# Designing a nanobody against a MerR-type domain

The target is an HTH merR-type domain-containing protein from the Terrabacteria group, and the sequence shown may be a single domain of it. The site of interest is a largely helical surface mixing hydrophobic, polar and charged side chains.

Target: MYIKEVSKLYGVKEETLRYYEKIGMIPPVHRTESGIRDYSKEDLGWVENALCMRRAGMPVSAIAEYVQLTMQGDETLKERLNLLMDQKRNLENERAQLDAMITRISGKIDYFRKKMETRL

Starting nanobody: QVQLQESGGGTVQPGGSLKLSCSAAPERTGFLNYMGWFRQAPGQEREFVAGILLFSGITYYADSVKGRFTISRDNAMNAVYLQMNSVKAEDTAVYYCAARNLFFPGEKEEDFDYWGQGTQVTVSS

Predicted complex (target, then binder):
Amino acid sequence: MYIKEVSKLYGVKEETLRYYEKIGMIPPVHRTESGIRDYSKEDLGWVENALCMRRAGMPVSAIAEYVQLTMQGDETLKERLNLLMDQKRNLENERAQLDAMITRISGKIDYFRKKMETRL
Amino acid sequence: QVQLQESGGGTVQPGGSLKLSCSAAPERTGFLNYMGWFRQAPGQEREFVAGILLFSGITYYADSVKGRFTISRDNAMNAVYLQMNSVKAEDTAVYYCAARNLFFPGEKEEDFDYWGQGTQVTVSS
Repeated sequence: MYIKEVSKLYGVKEETLRYYEKIGMIPPVHRTESGIRDYSKEDLGWVENALCMRRAGMPVSAIAEYVQLTMQGDETLKERLNLLMDQKRNLENERAQLDAMITRISGKIDYFRKKMETRL
Repeated sequence: QVQLQESGGGTVQPGGSLKLSCSAAPERTGFLNYMGWFRQAPGQEREFVAGILLFSGITYYADSVKGRFTISRDNAMNAVYLQMNSVKAEDTAVYYCAARNLFFPGEKEEDFDYWGQGTQVTVSS
């Protein structure tokens, strides 16, 4: 499958797909004899994996490190686990900040509601 | 965690058809990217049957089932299906639904993170 079709299939710009390969978010893509990218089923599996990890909020550099560790085999399982645990902690911290902001806004909403009630 | 529930198993005559279903429990299923089917005959290891990428719909098949079985998905229902056509006696097995979240490729049992309890398929005349 050539890059134009892959771009349409995933809704991702061709330049973004080339970038993913360049930085290691996906392994080197299969090429024709003329050097044109010809995505195998395996290559497409790696594209989908990278997109799923991006949607989970993983930074580009963390995905690239995860892919590199995965390519080294089972000896890197602990390192991959630690990388994912760090990302989970980062997301938990971001969630806590959002929760605090929602609480502050909720307090202002309650204040104005109470003020409106007492103006009857 | 993720819970996988198979259904649709039963007895079918050789040359017949059967449709298996697998649904994922609602919690945290958005991180799954690949689901598939394995089967295990008595005294045998689990073997890969078919798999599907949940976003793109790209399918993978073991050579023994190509052209006879079709895997499909319903992302709205968090479900995958295995349409088994032209079944043979060697298709008799317990069929397991399996899923994985972040790693591809893999057709080996150890590469999957979540498993169903299995559903029996028996091909007999």

All structures and binding outcomes here are computed, and none has been checked by experiment. Numbering runs sequentially along each chain, without an antibody numbering scheme. Residues belong to the nanobody unless marked as the target's. Each design is built on and compared with the current lead, initially the starting nanobody, which has no reliably modelled binding mode.

## Leu54→Phe + Ile58→Val + Phe103→Leu

Problem: What does resizing hydrophobic residues at CDR2 positions 54 and 58 and CDR3 position 103 do?

Solution: It is predicted to impair binding. Neither version docks convincingly, so contacts cannot explain why.

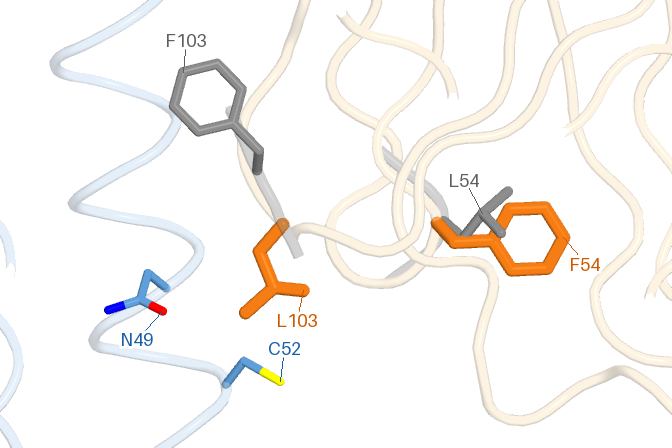
Phe103→Leu and Leu54→Phe near target Asn49 and Cys52, with the old binder overlaid on the new pose (old side chains gray, new orange, target blue). Here and below, any dashes link polar atoms that lie close in one sampled model; a bond that most other predictions lack is treated as absent in the text.

## Tyr60→Asp + Phe103→His

Problem: How do more polar side chains fare at these CDR2 and CDR3 positions?

Solution: Predicted binding is essentially unchanged. The placement stays uncertain, and the starting nanobody remains the current lead.

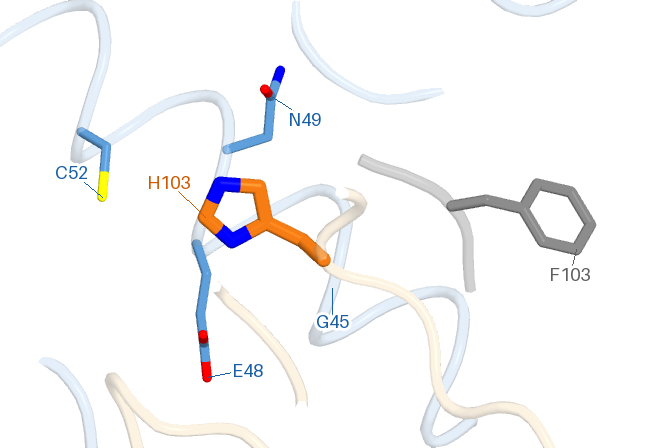
Phe103→His near target Gly45, Glu48, Asn49 and Cys52, with the old binder overlaid on the new pose.

## Phe55→Trp + Phe103→Trp + Phe104→Met

Problem: What if larger rings enter CDR2 and CDR3, alongside a flexible methionine?

Solution: This design is a poorer predicted binder, again with no dependable interface to interpret.

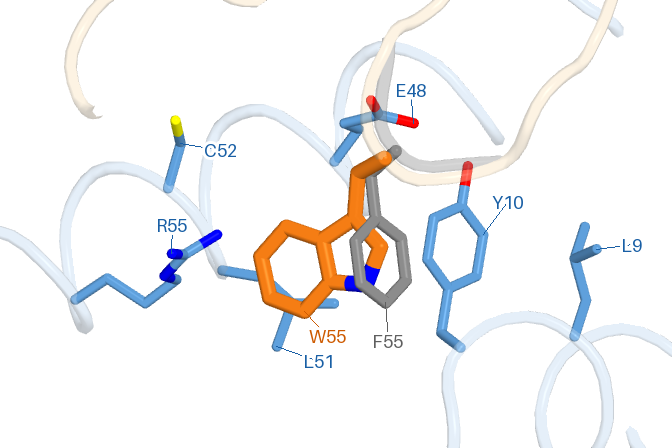
Phe55→Trp near target Tyr10, Glu48, Leu51 and Arg55.

## Thr59→Lys

Problem: What does a long, positive side chain do in CDR2?

Solution: Lysine is predicted to impair binding. With the docking still unresolved, the cause is unknown.

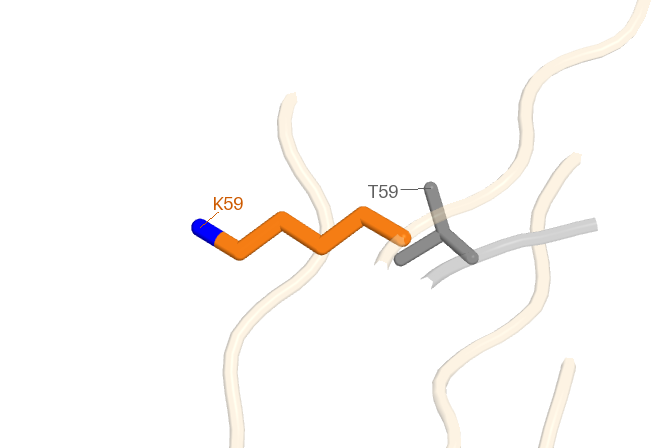
Thr59→Lys, with no target residue close enough to draw.

## Phe55→Leu

Problem: What happens when this CDR2 ring becomes a smaller aliphatic side chain?

Solution: The substitution is predicted to stabilize the complex and gives the new current lead. A credible binding mode appears, with Leu55 against target Tyr10 and Glu48 and its backbone hydrogen-bonded to that glutamate. Leucine probably fits a space that suits a rigid ring less well.

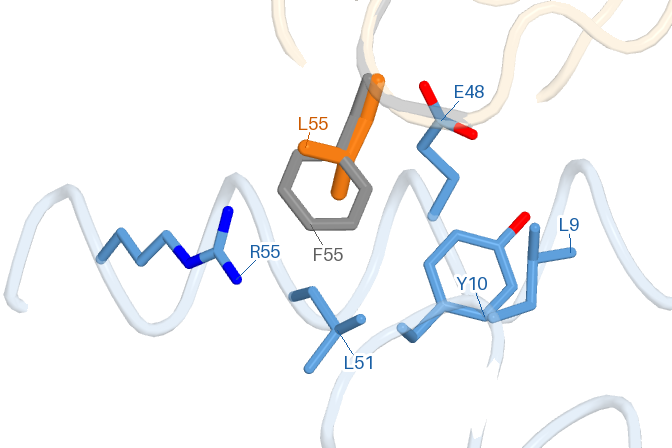
Phe55→Leu beside target Tyr10, Glu48 and Leu51.

## Phe31→Arg + Leu53→Val + Phe103→Leu

Problem: How does a charge in CDR1 combine with smaller side chains in CDR2 and CDR3?

Solution: The result is a much poorer predicted binder, with no reliable placement. In the current lead, Phe31 touches target Ala56, Leu53 covers target Gly45 and Glu48, and Phe103 meets target Tyr66 and Leu84. Disturbing any of these could be responsible.

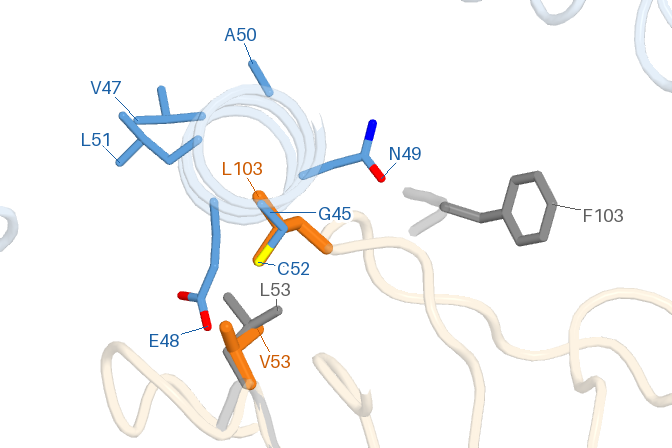
Phe103→Leu and Leu53→Val near target Gly45, Glu48, Asn49 and Cys52, with the variant overlaid on the earlier pose.

## Tyr60→Phe + Phe103→Trp + Glu107→Phe

Problem: What follows from removing a CDR2 hydroxyl and adding aromatic bulk to CDR3?

Solution: Together they are predicted to improve binding, and all are carried forward. Phe60 gives up tyrosine's hydrogen bond to the backbone of target Lys41 but lies against that residue and target Leu44. Trp103 no longer reaches target Leu84 but adds a backbone hydrogen bond to target Tyr66. Where Glu107 had no lasting contact, Phe107 meets target Lys41, Glu42 and Gly45. The added nonpolar coverage may help, though no substitution can be credited alone.

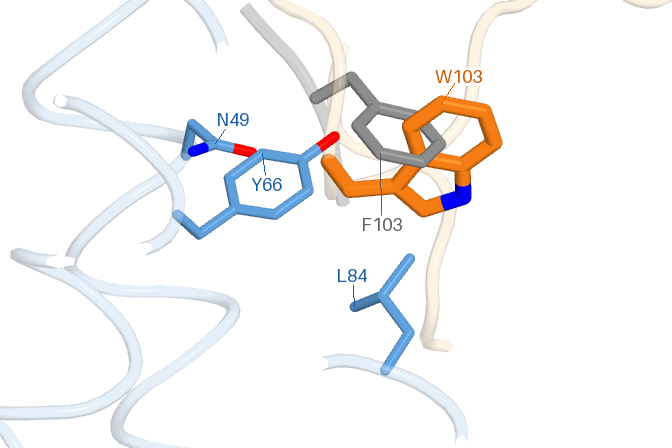
Phe103→Trp beside target Asn49, Tyr66 and Leu84.

## Leu53→Ile + Ser56→Asn + Pro105→Phe

Problem: What comes of reshaping these CDR2 residues and replacing a CDR3 proline?

Solution: The set is predicted to destabilize the complex severely, leaving no trustworthy pose. Previously, Leu53 rested on target Leu44 and Glu48, Ser56 hydrogen-bonded to target Tyr10 and Glu48, and Pro105 sat against target Gly45 and Trp46. These close fits may tolerate little change in shape.

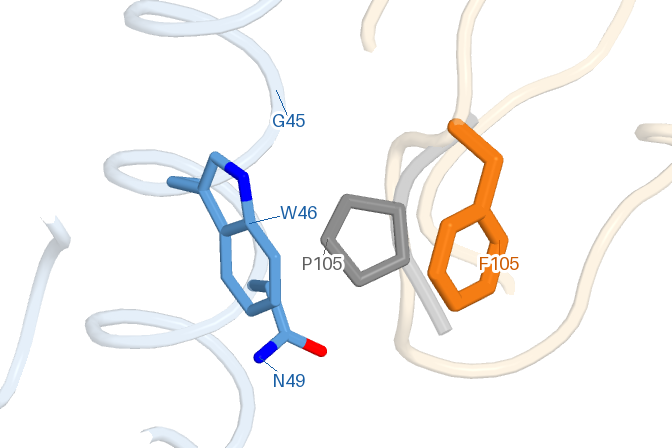
Pro105→Phe near target Gly45, Trp46 and Asn49, with the variant overlaid on the earlier pose.

## Leu53→Phe + Leu102→Phe

Problem: How do rings compare with these leucines in CDR2 and CDR3?

Solution: They yield a better predicted binder, which becomes the current lead. Phe53 keeps target Leu44 and Glu48 and also covers target Gly45, whose lack of a side chain plausibly leaves room for a flat ring. Phe102 retains target Cys52 and Met53 and adds a backbone hydrogen bond to target Asn49.

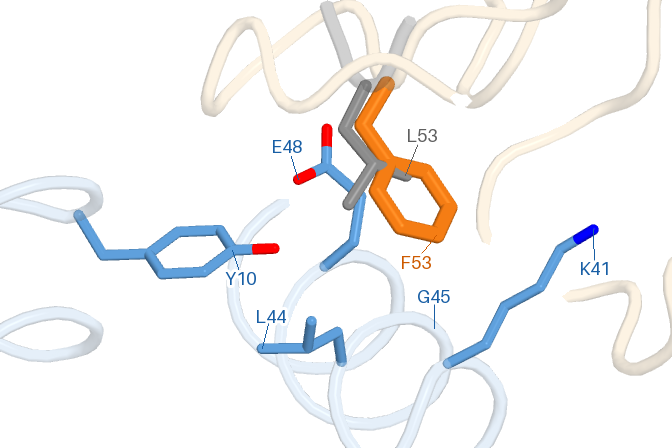
Leu53→Phe beside target Leu44, Gly45 and Glu48.

## Thr29→Ala + Asn33→Thr + Tyr34→Met

Problem: What is the effect of remodelling CDR1?

Solution: It is predicted to stabilize the complex, and this design takes over as current lead. Thr33 preserves asparagine's hydrogen bond to target Asn49 and nestles against target Asn49 and Cys52 instead of Glu48. In CDR3, Phe104 gains target Trp46 and Thr70. Positions 29 and 34 make no persistent target contact before or after, so any contribution is probably indirect.

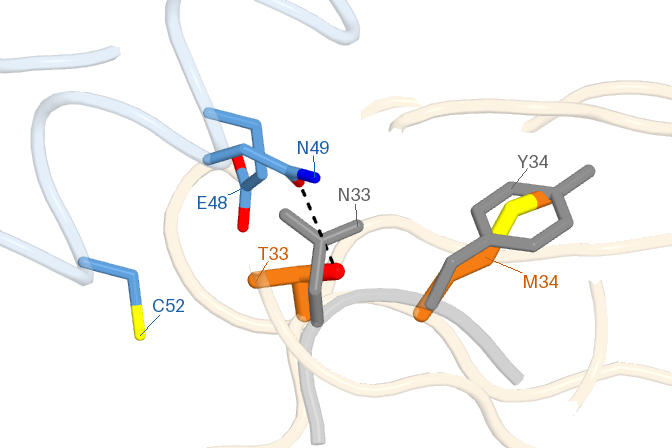
Asn33→Thr and Tyr34→Met, with target Glu48, Asn49 and Cys52.

## Phe53→Val

Problem: What does a short, branched side chain do at this CDR2 position?

Solution: Valine alone is predicted to impair binding sharply, and the pose becomes unreliable. It is probably too short to replace the ring across target Leu44, Gly45 and Glu48. Branching next to the backbone may matter too, since the earlier valine and isoleucine designs also fared badly.

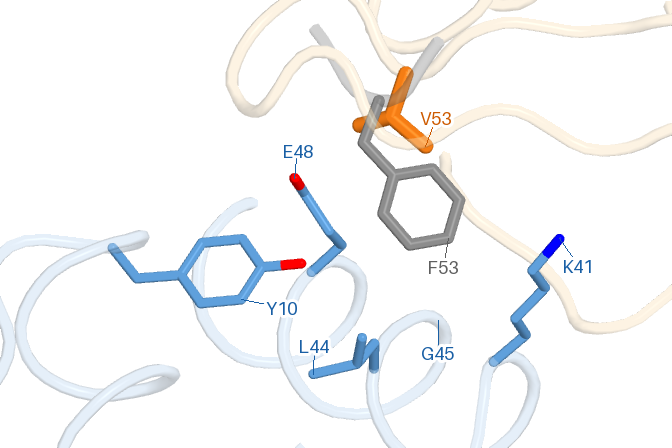
Phe53→Val near target Leu44, Gly45 and Glu48.

## Ser56→Asp + Phe60→Trp + Phe102→Arg

Problem: How does the interface respond to new charges in CDR2 and CDR3 plus a larger ring?

Solution: This is a far poorer predicted binder, with no convincing placement. Asp56 may be repelled by target Glu48, serine's former partner. Arg102 brings charge where phenylalanine covered target Cys52, Met53 and Ala56, and Trp60 may crowd target Lys41. Their effects cannot be separated.

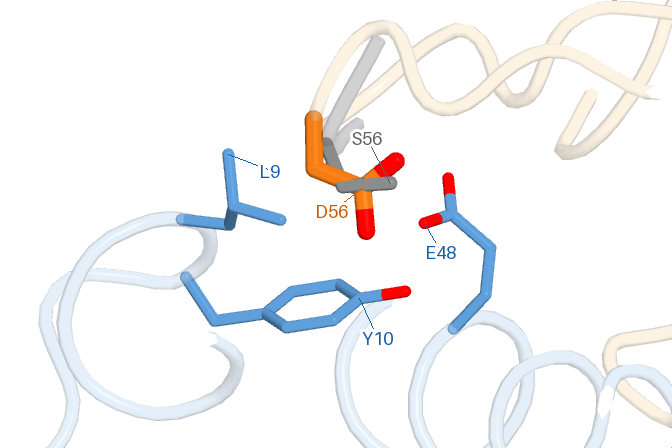
Ser56→Asp near target Leu9, Tyr10 and Glu48, with the variant overlaid on the earlier pose.

## Phe53→Leu + Asn101→Gly + Phe107→Val

Problem: What if these CDR2 and CDR3 side chains all shrink?

Solution: The change is predicted to destabilize the complex greatly. Leu53 holds target Gly45 and Glu48 but loses Leu44, Val107 slips off target Lys41, and Gly101 lacks asparagine's faint touch on target Asn49. Ile58 and Thr59 pick up target Lys41, apparently without compensating.

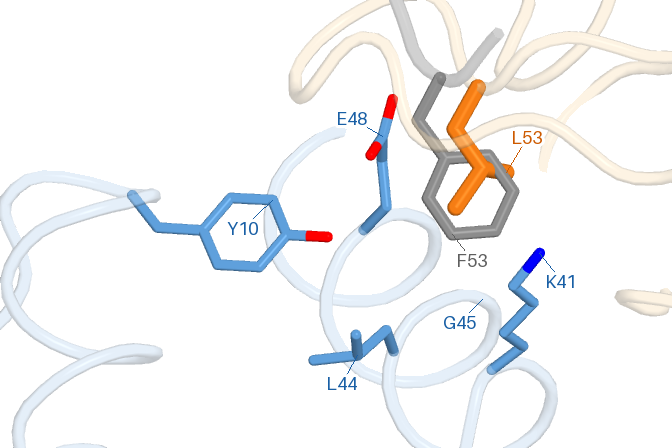
Phe53→Leu beside target Leu44, Gly45 and Glu48.

## Thr33→Lys + Ser56→Ala + Ile58→Tyr

Problem: How does a CDR1 lysine fare with an alanine and a tyrosine in CDR2?

Solution: Together they are predicted to impair binding severely, and no dependable pose remains. The hydroxyls that bonded to target Asn49, Tyr10 and Glu48 are gone. Tyrosine may also fit poorly where Ile58 met target Met1, Leu9 and Leu44.

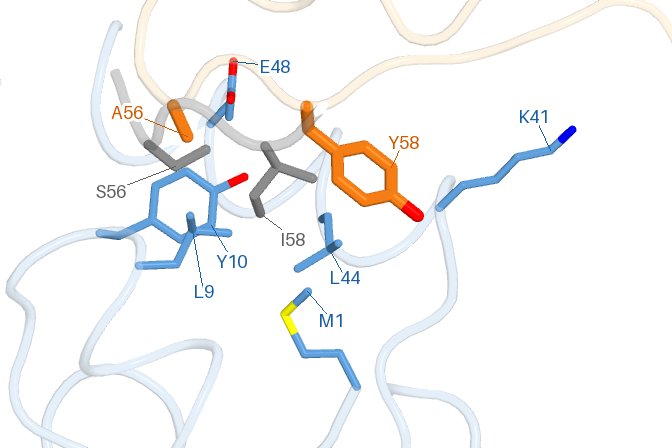
Ser56→Ala and Ile58→Tyr near target Met1, Leu9, Tyr10, Leu44 and Glu48.

## Thr33→Asn + Ile58→Phe + Phe102→Leu

Problem: What happens when positions 33 and 102 revert while CDR2 gains a ring?

Solution: A much poorer predicted binder results. Asn33 only grazes the target, and Leu102 leaves target Asn49, Cys52, Met53 and Ala56 for Tyr66. Phe58 keeps isoleucine's partners and adds target Lys41, but hydrogen bonds from Ser56 to target Tyr10 and Arg100 to target Asn49 disappear, suggesting a shifted interface.

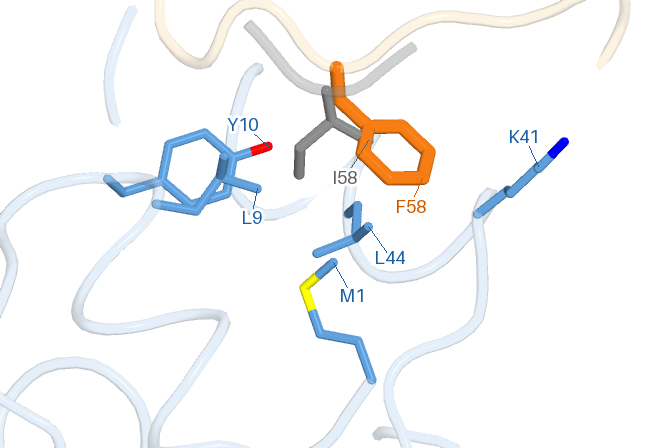
Ile58→Phe beside target Met1, Leu9, Lys41 and Leu44.

## Ser56→Thr + Phe102→Leu + Phe104→Trp

Problem: What do an extra methyl in CDR2 and resized CDR3 side chains do?

Solution: They are predicted to destabilize the complex markedly. Thr56 still bonds to target Glu48 but no longer to Tyr10, Leu102 loses target Cys52 and Ala56, and Thr33 releases target Asn49. Trp104 extends to target Met71, which seems not to offset these losses.

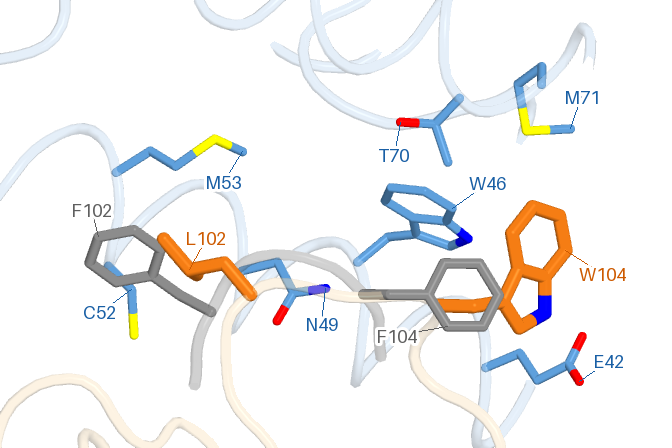
Phe102→Leu and Phe104→Trp near target Trp46, Asn49, Met53, Thr70 and Met71.

## Leu54→Asp + Ile58→Leu

Problem: How does CDR2 respond to an acid and an isoleucine isomer?

Solution: The pair is predicted to impair binding. Asp54 keeps the backbone hydrogen bond to target Glu48, and Leu58 keeps target Met1, Leu9 and Leu44, so local contacts explain little. Repulsion from the glutamate is possible, and elsewhere Arg100 loses target Asn49 and Phe102 loses target Ala56.

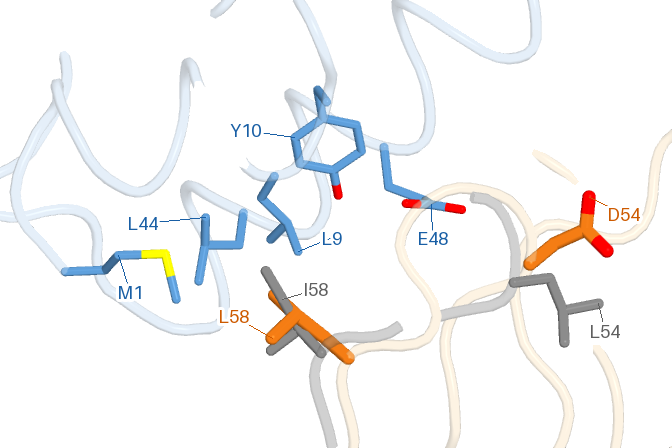
Ile58→Leu and Leu54→Asp near target Met1, Leu9, Leu44 and Glu48.

## What this target wants

The best design is the one completed by the CDR1 remodelling, a far better predicted binder than the start, with a confidently modelled interface. It carries Thr29→Ala + Asn33→Thr + Tyr34→Met + Leu53→Phe + Phe55→Leu + Tyr60→Phe + Leu102→Phe + Phe103→Trp + Glu107→Phe.

Final nanobody: QVQLQESGGGTVQPGGSLKLSCSAAPERAGFLTMMGWFRQAPGQEREFVAGIFLLSGITFYADSVKGRFTISRDNAMNAVYLQMNSVKAEDTAVYYCAARNFWFPGFKEEDFDYWGQGTQVTVSS

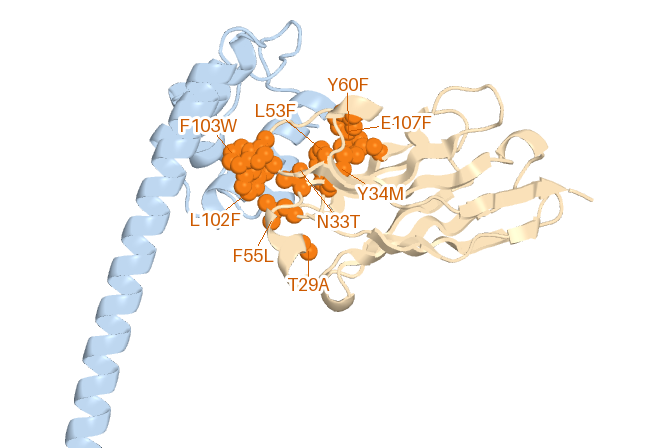
The final complex, with the target pale blue, the nanobody pale orange and the substituted side chains as orange spheres.

The clearest preferences in the predictions, each shown by a lone substitution, are leucine over phenylalanine at 55, beside target Tyr10, and phenylalanine over valine at 53, across target Leu44, Gly45 and Glu48.

The remaining evidence comes from combined substitutions. The predictions favor small hydroxyl side chains at the polar contacts: Ser56 for target Tyr10 and Glu48, and Thr33, joined by Arg100, for target Asn49. Around these they favor nonpolar coverage, with Ile58 on target Met1, Leu9 and Leu44, and Phe60 and Phe107 on target Lys41. In CDR3, Phe102 covers target Cys52, Met53 and Ala56, Trp103 meets target Met58, Tyr66 and Leu84, and Phe104 and Pro105 rest on target Trp46.

They argue against short or β-branched residues at 53, acids near target Glu48, any tested replacement of Ser56 or Ile58, and giving up the ring at 102.